The target is a WXG100 family type VII secretion target from Acetobacteraceae.

Target sequence: MTVDDQAIVQEQLRQALDAFQKLQTLVLDAHRRLKGLPPAQVEAFWNGQGRRIDATLRSSAMQVEAAFKAFSATGQVASAKDRHLVTEARRYLAEGP

Starting nanobody, numbered sequentially along its chain: EVQLQASGGGFVQPGGSLRLSCAASGSTDGVYAIGWFRQAPGKEREFVSAIRLRWVPISYYADSVKGRFTISRDNSKNTVYLQMNSLRAEDTATYYCAPARQRGDTFEPLYWGQGTQVTVSS

Structure prediction before any mutation:
């Protein structure tokens, strides 16, 4: 394992985590914007646009899992912040079918 | 720990509407989904509808109720609703809401609570 290989895998993990965290923020913002709206409108949003968001979030969580496995295989140790995000991605995947 | 209370049942003519409420007392943290289930006399419990609470709250419906029933959540009141339109005699049952886990496109309740009676009759 070269230093360049370790840096490549580290950058791939960083990019996957950044993308996943951005999607988390998008979901939280959606919840905030929908707060107080009639329940039927909220349901329509989540079953429309929300299904696309959910698919993207699932794909992103899978990318985090793959990048973390590759990162760990190099013997590198992720920061506590990064490990927390990996745990969140794994929890999301485990809770669905 | 969450406790769920179903309410809003009643008598209605075919073609009518009812809205059921599932009010949660306490935190729904850790609850994956809330589902509606129903049981008619002499029949097995069946899945009606569910909504995921975590992350993206996707709604699910049994084929027999699609297009007629709508599940929704009011986060400000910690309440899940089931709007039932175009009601039919076959919808007559005791309706229960419960925390649920997903099995594909259907759900299994983690426990049963008290239900609310819906009777659709002329």
């Amino acid at each position: 394992m070269t230093v360049d290989d370790q840096a490549i895998v580290q950058e791939q993990l960083r990019q996957a985590l950044d993308a996943f965290q951005k999607l988390q923020t998008l979901v939280l913002d959606a919840h905030r914007r929908l707060k107080g709206l009639p329940p039927a409108q909220v349901e329509a949003f989540w079953n429309g646009q929300g299904r696309r968001i959910d698919a993207t979030l699932r794909s992103s969580a899978m990318q985090v899992e793959a990048a973390f496995k590759a990162f760990s295989a190099t013997g590198q140790v992720a920061s506590a912040k990064d490990r927390h995000l990996v745990t969140e991605a794994r929890r999301y995947l485990a809770e669905g079918p | 720990e969450v406790q769920l209370q179903a309410s809003g049942g009643g008598f209605v003519q075919p073609g009518g509407s009812l809205r059921l409420s599932c009010a949660a007392s306490g935190s729904t943290d850790g609850v994956y989904a809330i589902g509606w289930f129903r049981q008619a006399p002499g029949k097995e419990r069946e899945f009606v509808s569910a909504i995921r609470l975590r992350w993206v709250p996707i709604s699910y419906y049994a084929d027999s109720v699609k297009g007629r029933f709508t599940i929704s959540r009011d986060n400000s009141k910690n309440t899940v609703y089931l709007q039932m339109n175009s009601l039919r005699a076959e919808d007559t049952a005791t309706y229960y809401c419960a925390p649920a886990r997903q099995r594909g496109d259907t759900f299994e309740p983690l426990y049963w609570g008290q239900g609310t009676q819906v009777t659709v009759s002329s």

All structures and outcomes here come from computed predictions of the interface, not from measurements.

## Trial 1

What do R52K and V56L do to the starting nanobody, the first template?

Prediction: They are deleterious. In the binder's CDR2 loop, K52 keeps the salt bridge to target D54. The longer L56 still meets target W46 and D54 but trades V27 and G50 for I53 and Y92. Contacts with target H31, P39 and E43 are lost elsewhere, suggesting that the loop sits less well.

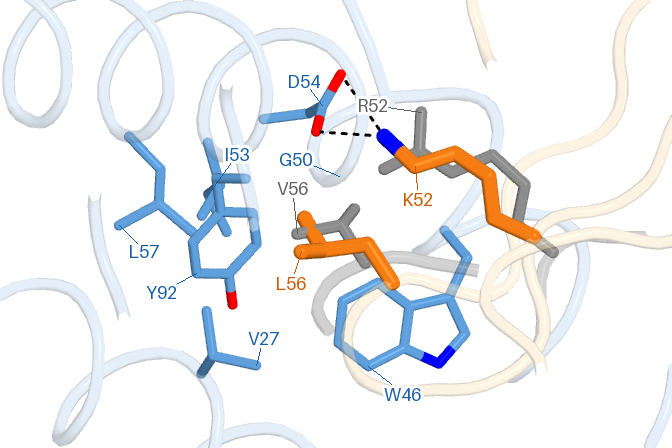
V56L and R52K near target V27, W46, D54 and Y92, with old side chains gray, new ones orange and target residues blue. The close-ups each come from a single predicted structure, whose polar contacts are dashed; the text follows the consensus of the predictions, so the two can differ.

## Trial 2

How does the template respond to Y32I with V56A?

Prediction: The pair is strongly deleterious, and no reliable pose emerges. Binder Y32, in CDR1, hydrogen-bonds to the backbone of target E95 in the template, while V56 nestles against target V27, W46, G50 and D54. Isoleucine has no hydroxyl and alanine fills less space, so either loss could matter.

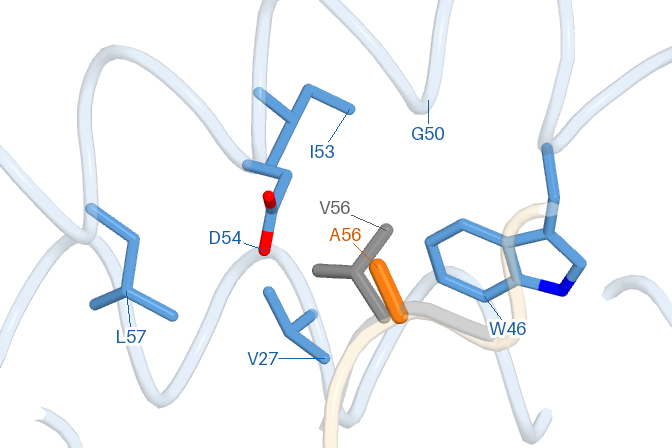
V56A beside target V27, W46, G50 and D54.

## Trial 3

What follows from combining Y32K, W55K and I58Y?

Prediction: The net effect is neutral, and the template stays. Binder K32 still bonds to the backbone of target E95. K55 gives up tryptophan's packing against target F20, Q24 and Y92 but keeps its backbone bond to H31. Binder Y58 preserves isoleucine's contacts and adds a hydrogen bond to target D54, which may offset the loss.

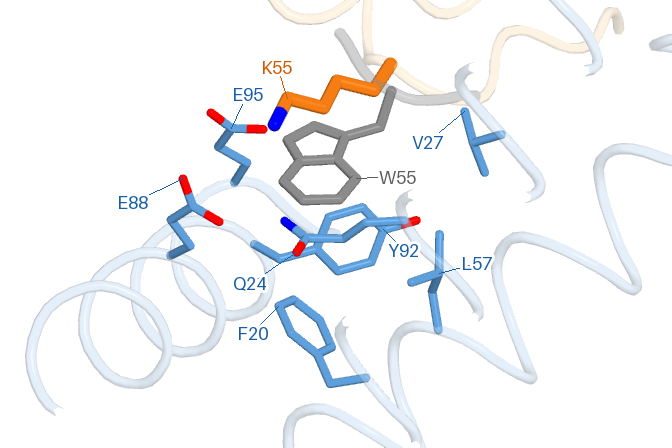
W55K with target F20, Q24 and Y92.

## Trial 4

What if R52Y, V56A and P57T are made together?

Prediction: They are strongly deleterious, leaving the binder's placement uncertain. Tyrosine cannot reproduce the salt bridge from binder R52 to target D54, alanine offers less nonpolar surface, and threonine replaces the rigid ring that rests on target H31 and W46. Their individual effects cannot be separated.

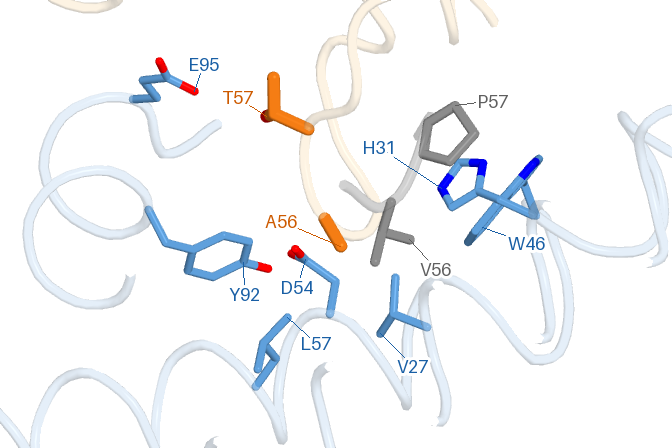
V56A and P57T near target V27, H31, W46 and D54.

## Trial 5

How do Y32L and R52N fare?

Prediction: These replacements are neutral and are not kept. Binder L32 touches target E95 without a hydrogen bond, and N52 loses the salt bridge to target D54, finding no lasting partner. Binder V56 gains contact with target I53. Neither lost bond appears essential in this template.

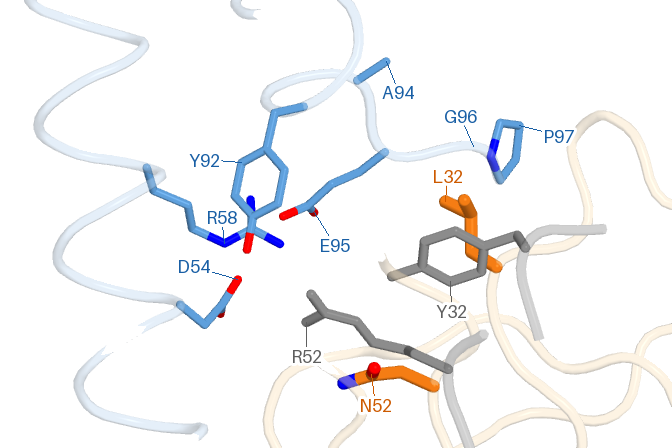
Y32L and R52N with target D54, E95 and G96.

## Trial 6

What is the effect of R54S, S59E and G104P?

Prediction: It is strongly deleterious, with no dependable model of the complex. Serine removes the charge that pairs binder R54 with target E95. Binder S59 hydrogen-bonds to target E43 in the template, so glutamate there may bring repulsion. Proline could also constrain CDR3, where G104 only grazes target P97.

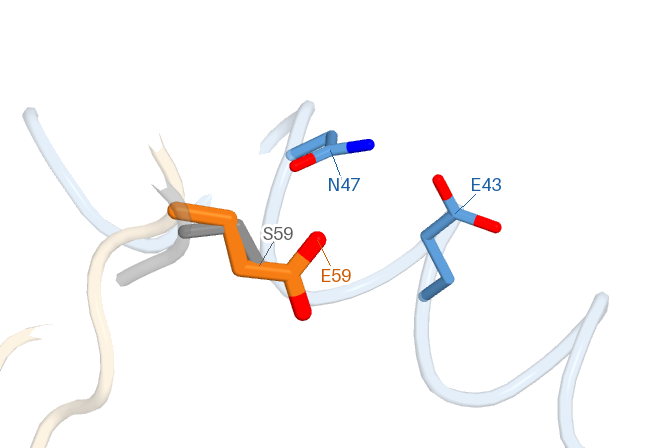
S59E beside target E43 and N47.

## Trial 7

Where do R52I and R54K lead?

Prediction: The result is strongly deleterious, and the pose is unresolved. The template's arginines form salt bridges with target D54 and E95, respectively. Isoleucine cannot make the first, and lysine, though positive, has less reach for the second. Disturbing both together may be too much.

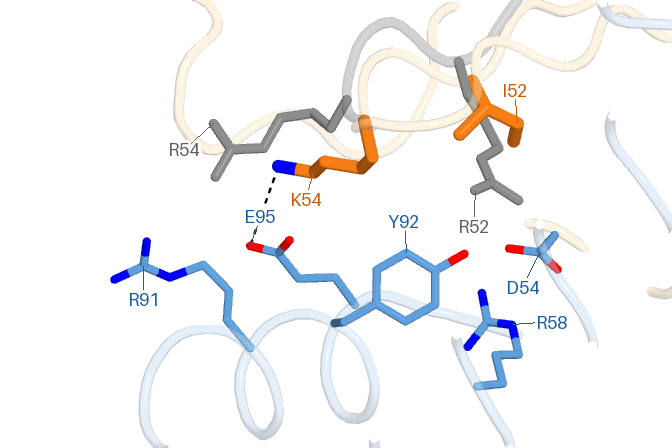
R54K and R52I near target D54, R58, R91 and E95.

## Trial 8

What happens with W55T and P57V?

Prediction: The pair is beneficial and enters the template. Binder T55 lets go of target F20 and Q24, keeps the Y92 contact and the backbone bond to H31, and adds a hydrogen bond to E95. Binder V57 rests on target W46 but no longer on H31. The new bond may help compensate as binder R54 loses its salt bridge to E95, though neither replacement is tested alone.

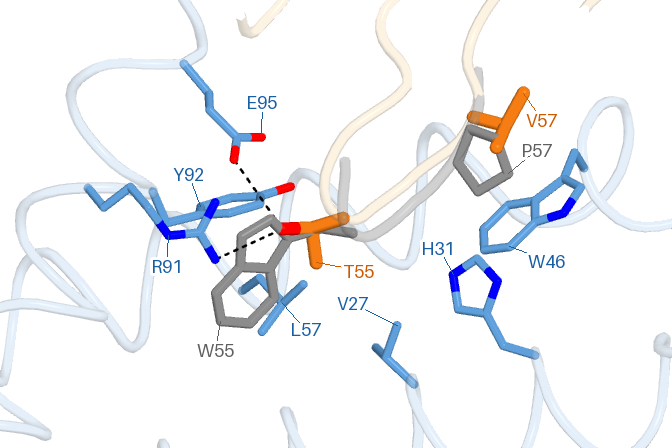
W55T and P57V with target H31, W46, Y92 and E95.

## Trial 9

How does this template take V57P with I58L?

Prediction: The combination is deleterious. Binder P57 regains target H31, and L58 lies against target G50, R51 and D54 just as isoleucine does. Binder S59 and Y61 even gain hydrogen bonds to target E43, so the contacts do not explain the decline.

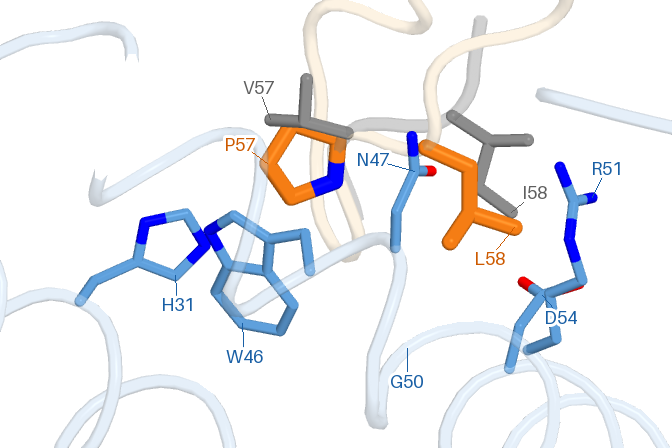
I58L and V57P near target H31, W46, G50, R51 and D54.

## Trial 10

What comes of T55Y and S59F?

Prediction: They are beneficial, and both are carried forward. Binder Y55, which also bears a hydroxyl, retains threonine's contacts with target H31, Y92 and E95. F59 keeps its backbone bond to target R51 and adds packing against E43 and N47. That added surface may contribute, as may the restored salt bridge between binder R54 and target E95.

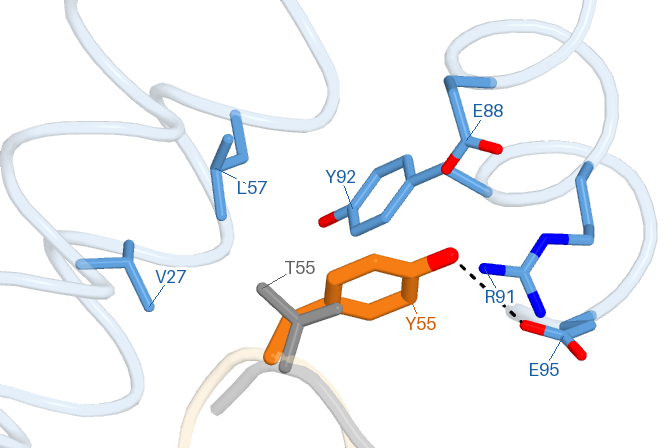
T55Y beside target V27, Y92 and E95.

## Trial 11

What do V57P and R101K change?

Prediction: Together they are strongly deleterious. Binder P57 touches target H31 as well as W46, while CDR3 position 101 has no persistent contact as either residue. Elsewhere, packing is lost between binder R54 and target E95, and between binder V56 and target I53. These small changes hardly account for so large a drop.

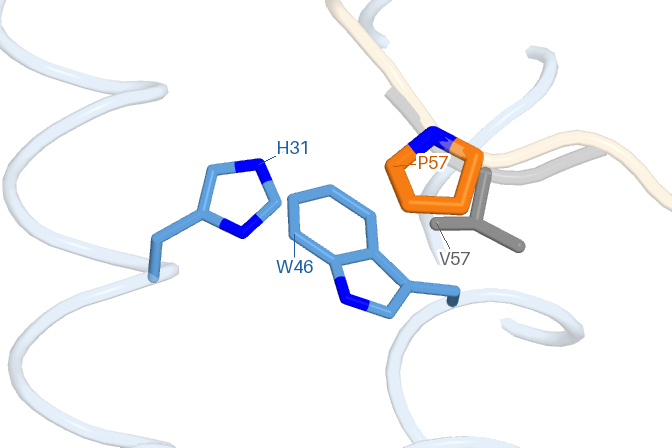
V57P with target H31 and W46.

## Trial 12

How does Y32G with Q102R compare with the template?

Prediction: It is strongly deleterious. Binder G32 loses tyrosine's hold on target E95, while R102 turns packing against target P97 into a bond to its backbone. Binder Y55 also loses its bond to E95, and I58 leaves target G50 and R51. New bonds to the target's tail seem a poor exchange for these contacts on its helices.

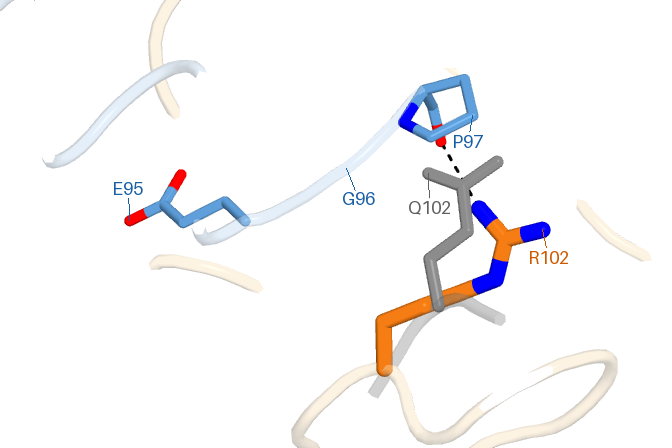
Q102R beside target E95, G96 and P97.

## Trial 13

What results from R52W, R54E and V57L?

Prediction: The set is strongly deleterious and yields no trustworthy pose. The binder loses the arginines that pair with target D54 and E95, and its new glutamate may repel that acidic surface. Whether leucine can stand in for valine against target W46 remains unknown.

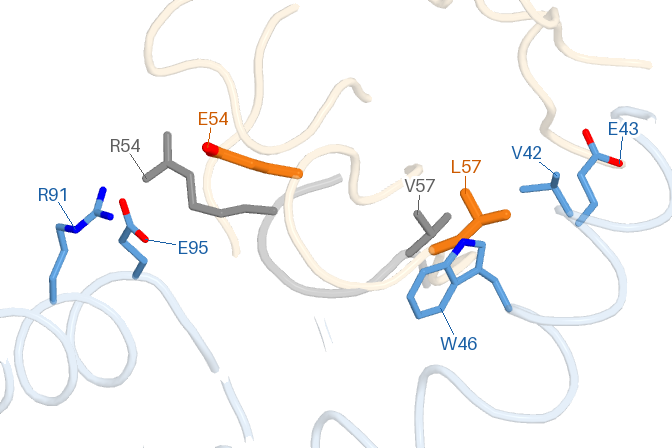
V57L and R54E, laid onto the template's pose, near target W46, R91 and E95.

## Trial 14

What if the template receives V57G and I58L?

Prediction: The effect is strongly deleterious. Binder G57 only brushes target H31 and W46, whereas L58 keeps isoleucine's partners. Binder F59 also loses target N47. Reduced packing on W46 and a more flexible loop may outweigh the gains, which include a salt bridge from binder D105 to target R51.

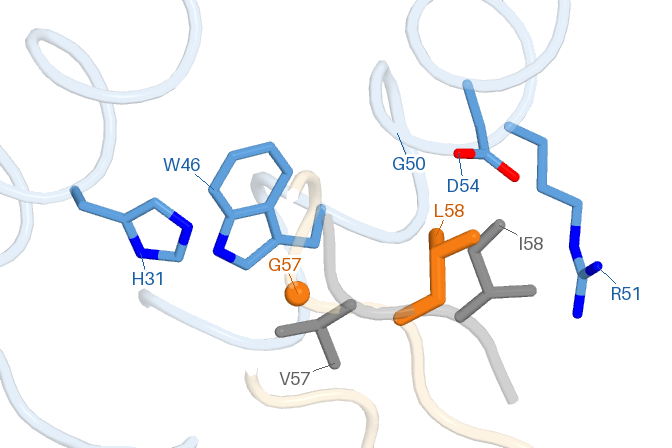
I58L and V57G with target H31, W46, R51 and D54.

## Trial 15

How do R52G and V57P turn out?

Prediction: They are strongly deleterious. Glycine removes the binder's salt bridge to target D54, proline adds contact with target H31, and the pose shifts. Binder Y61 gains target E43, but Y55 loses its bond to target E95 and I58 slips off target G50 and R51. The cost may lie in this wider rearrangement, since trial 5 tolerates losing the same bridge.

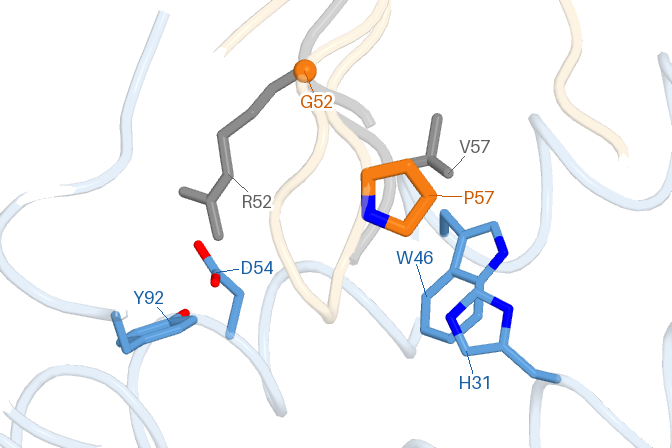
V57P and R52G near target H31, W46 and D54.

## Trial 16

What do Y55T, V57P and R101K do together?

Prediction: They are beneficial and define the new template. In a shifted pose, binder T55 keeps tyrosine's contacts, adding packing against target V27 and a backbone bond to E95. P57 stays on target W46 and bonds through its backbone to R51, while K101 has no stable partner. The binder's arginines swap sides: R52 bonds to the backbone of target E95 and P97, and R54 takes over the salt bridge to target D54.

Only Y55T separates this design from that of trial 11, so threonine makes the difference in this setting. Its smaller size may let the proline-containing loop settle into the new pose.

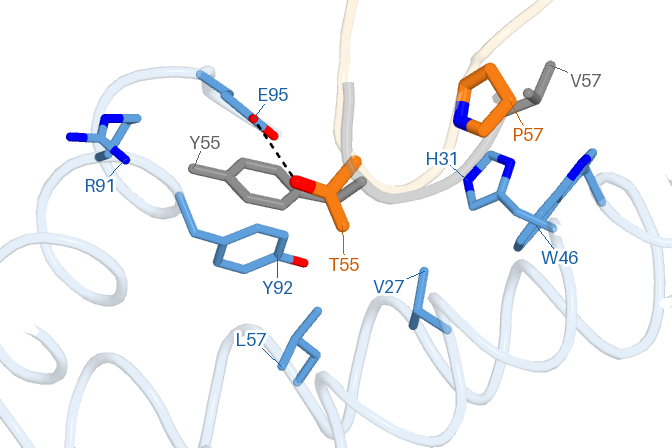
Y55T and V57P with target V27, H31, W46, Y92 and E95.

## Trial 17

What is the outcome of R52K with F59S?

Prediction: The pair is strongly deleterious. Binder K52 bonds to the backbone of target P97 but not E95, perhaps because it lacks arginine's forked hydrogen-bonding group. Binder S59 keeps target E43 and gains a backbone bond to N47, but loses phenylalanine's contact with W46. Binder framework residues T70 and S72 also lift off target P39.

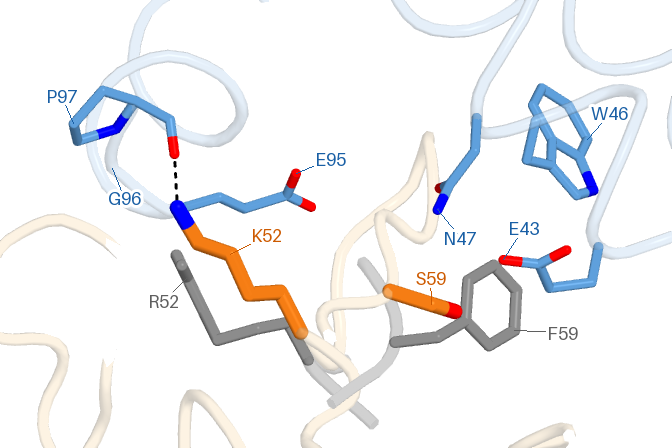
F59S and R52K near target E43, W46, E95 and P97.

## Trial 18

How does the template fare with R52K, T55Y and I58L?

Prediction: This combination is strongly deleterious. Binder K52 again misses the backbone of target E95. Y55 gains packing against target Q24 and L57 and bonds to the backbone of Q24 and L28, while binder L58 sits more firmly on target R51. The contacts alone do not explain the result, though trial 11 also suggests that tyrosine at binder position 55 is a poor match for P57 and K101.

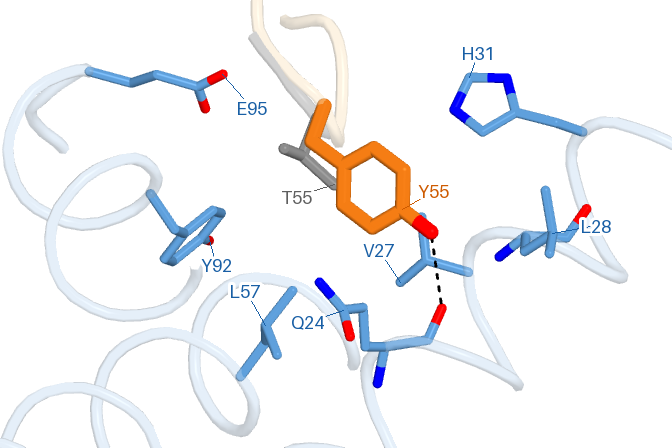
T55Y among target Q24, V27, L28, Y92 and E95.

## What does this target want from a binder?

The best design comes from trial 16, and its predicted interface is far better than that of the start. It carries W55T, S59F and R101K, with position 57 back at proline.

Final sequence: EVQLQASGGGFVQPGGSLRLSCAASGSTDGVYAIGWFRQAPGKEREFVSAIRLRTVPIFYYADSVKGRFTISRDNSKNTVYLQMNSLRAEDTATYYCAPAKQRGDTFEPLYWGQGTQVTVSS

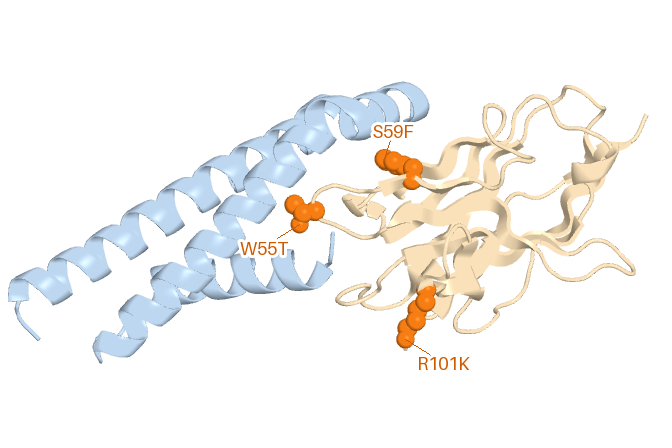
The whole final complex, with the target pale blue, the binder pale orange and side chains that differ from the start as orange spheres.

The predictions favor an interface carried by CDR2, with a compact nonpolar center. Binder V56 lies against target V27, W46 and D54, and P57 and the aromatic F59 also cover W46, with F59 reaching target E43. At binder position 55, a hydroxyl-bearing side chain that touches target Y92 and bonds to E95 is favored. Its best size depends on its neighbors: tyrosine works with V57, whereas threonine suits the final loop.

Around this center, the predictions favor arginines at binder positions 52 and 54, facing target D54 and the backbone from E95 to P97. The framework adds support, with binder Y61 on target E43 and binder T70 and S72 on target P39. K101 has no demonstrated role.

The replacements to avoid are inferred from combinations, so individual blame is uncertain. Every trial that replaces binder R54 or V56, introduces I58L or S59E, or puts glycine at position 32, 52 or 57 is predicted to be deleterious. Added contacts do not guarantee a predicted gain, and neighboring loop positions are best judged together.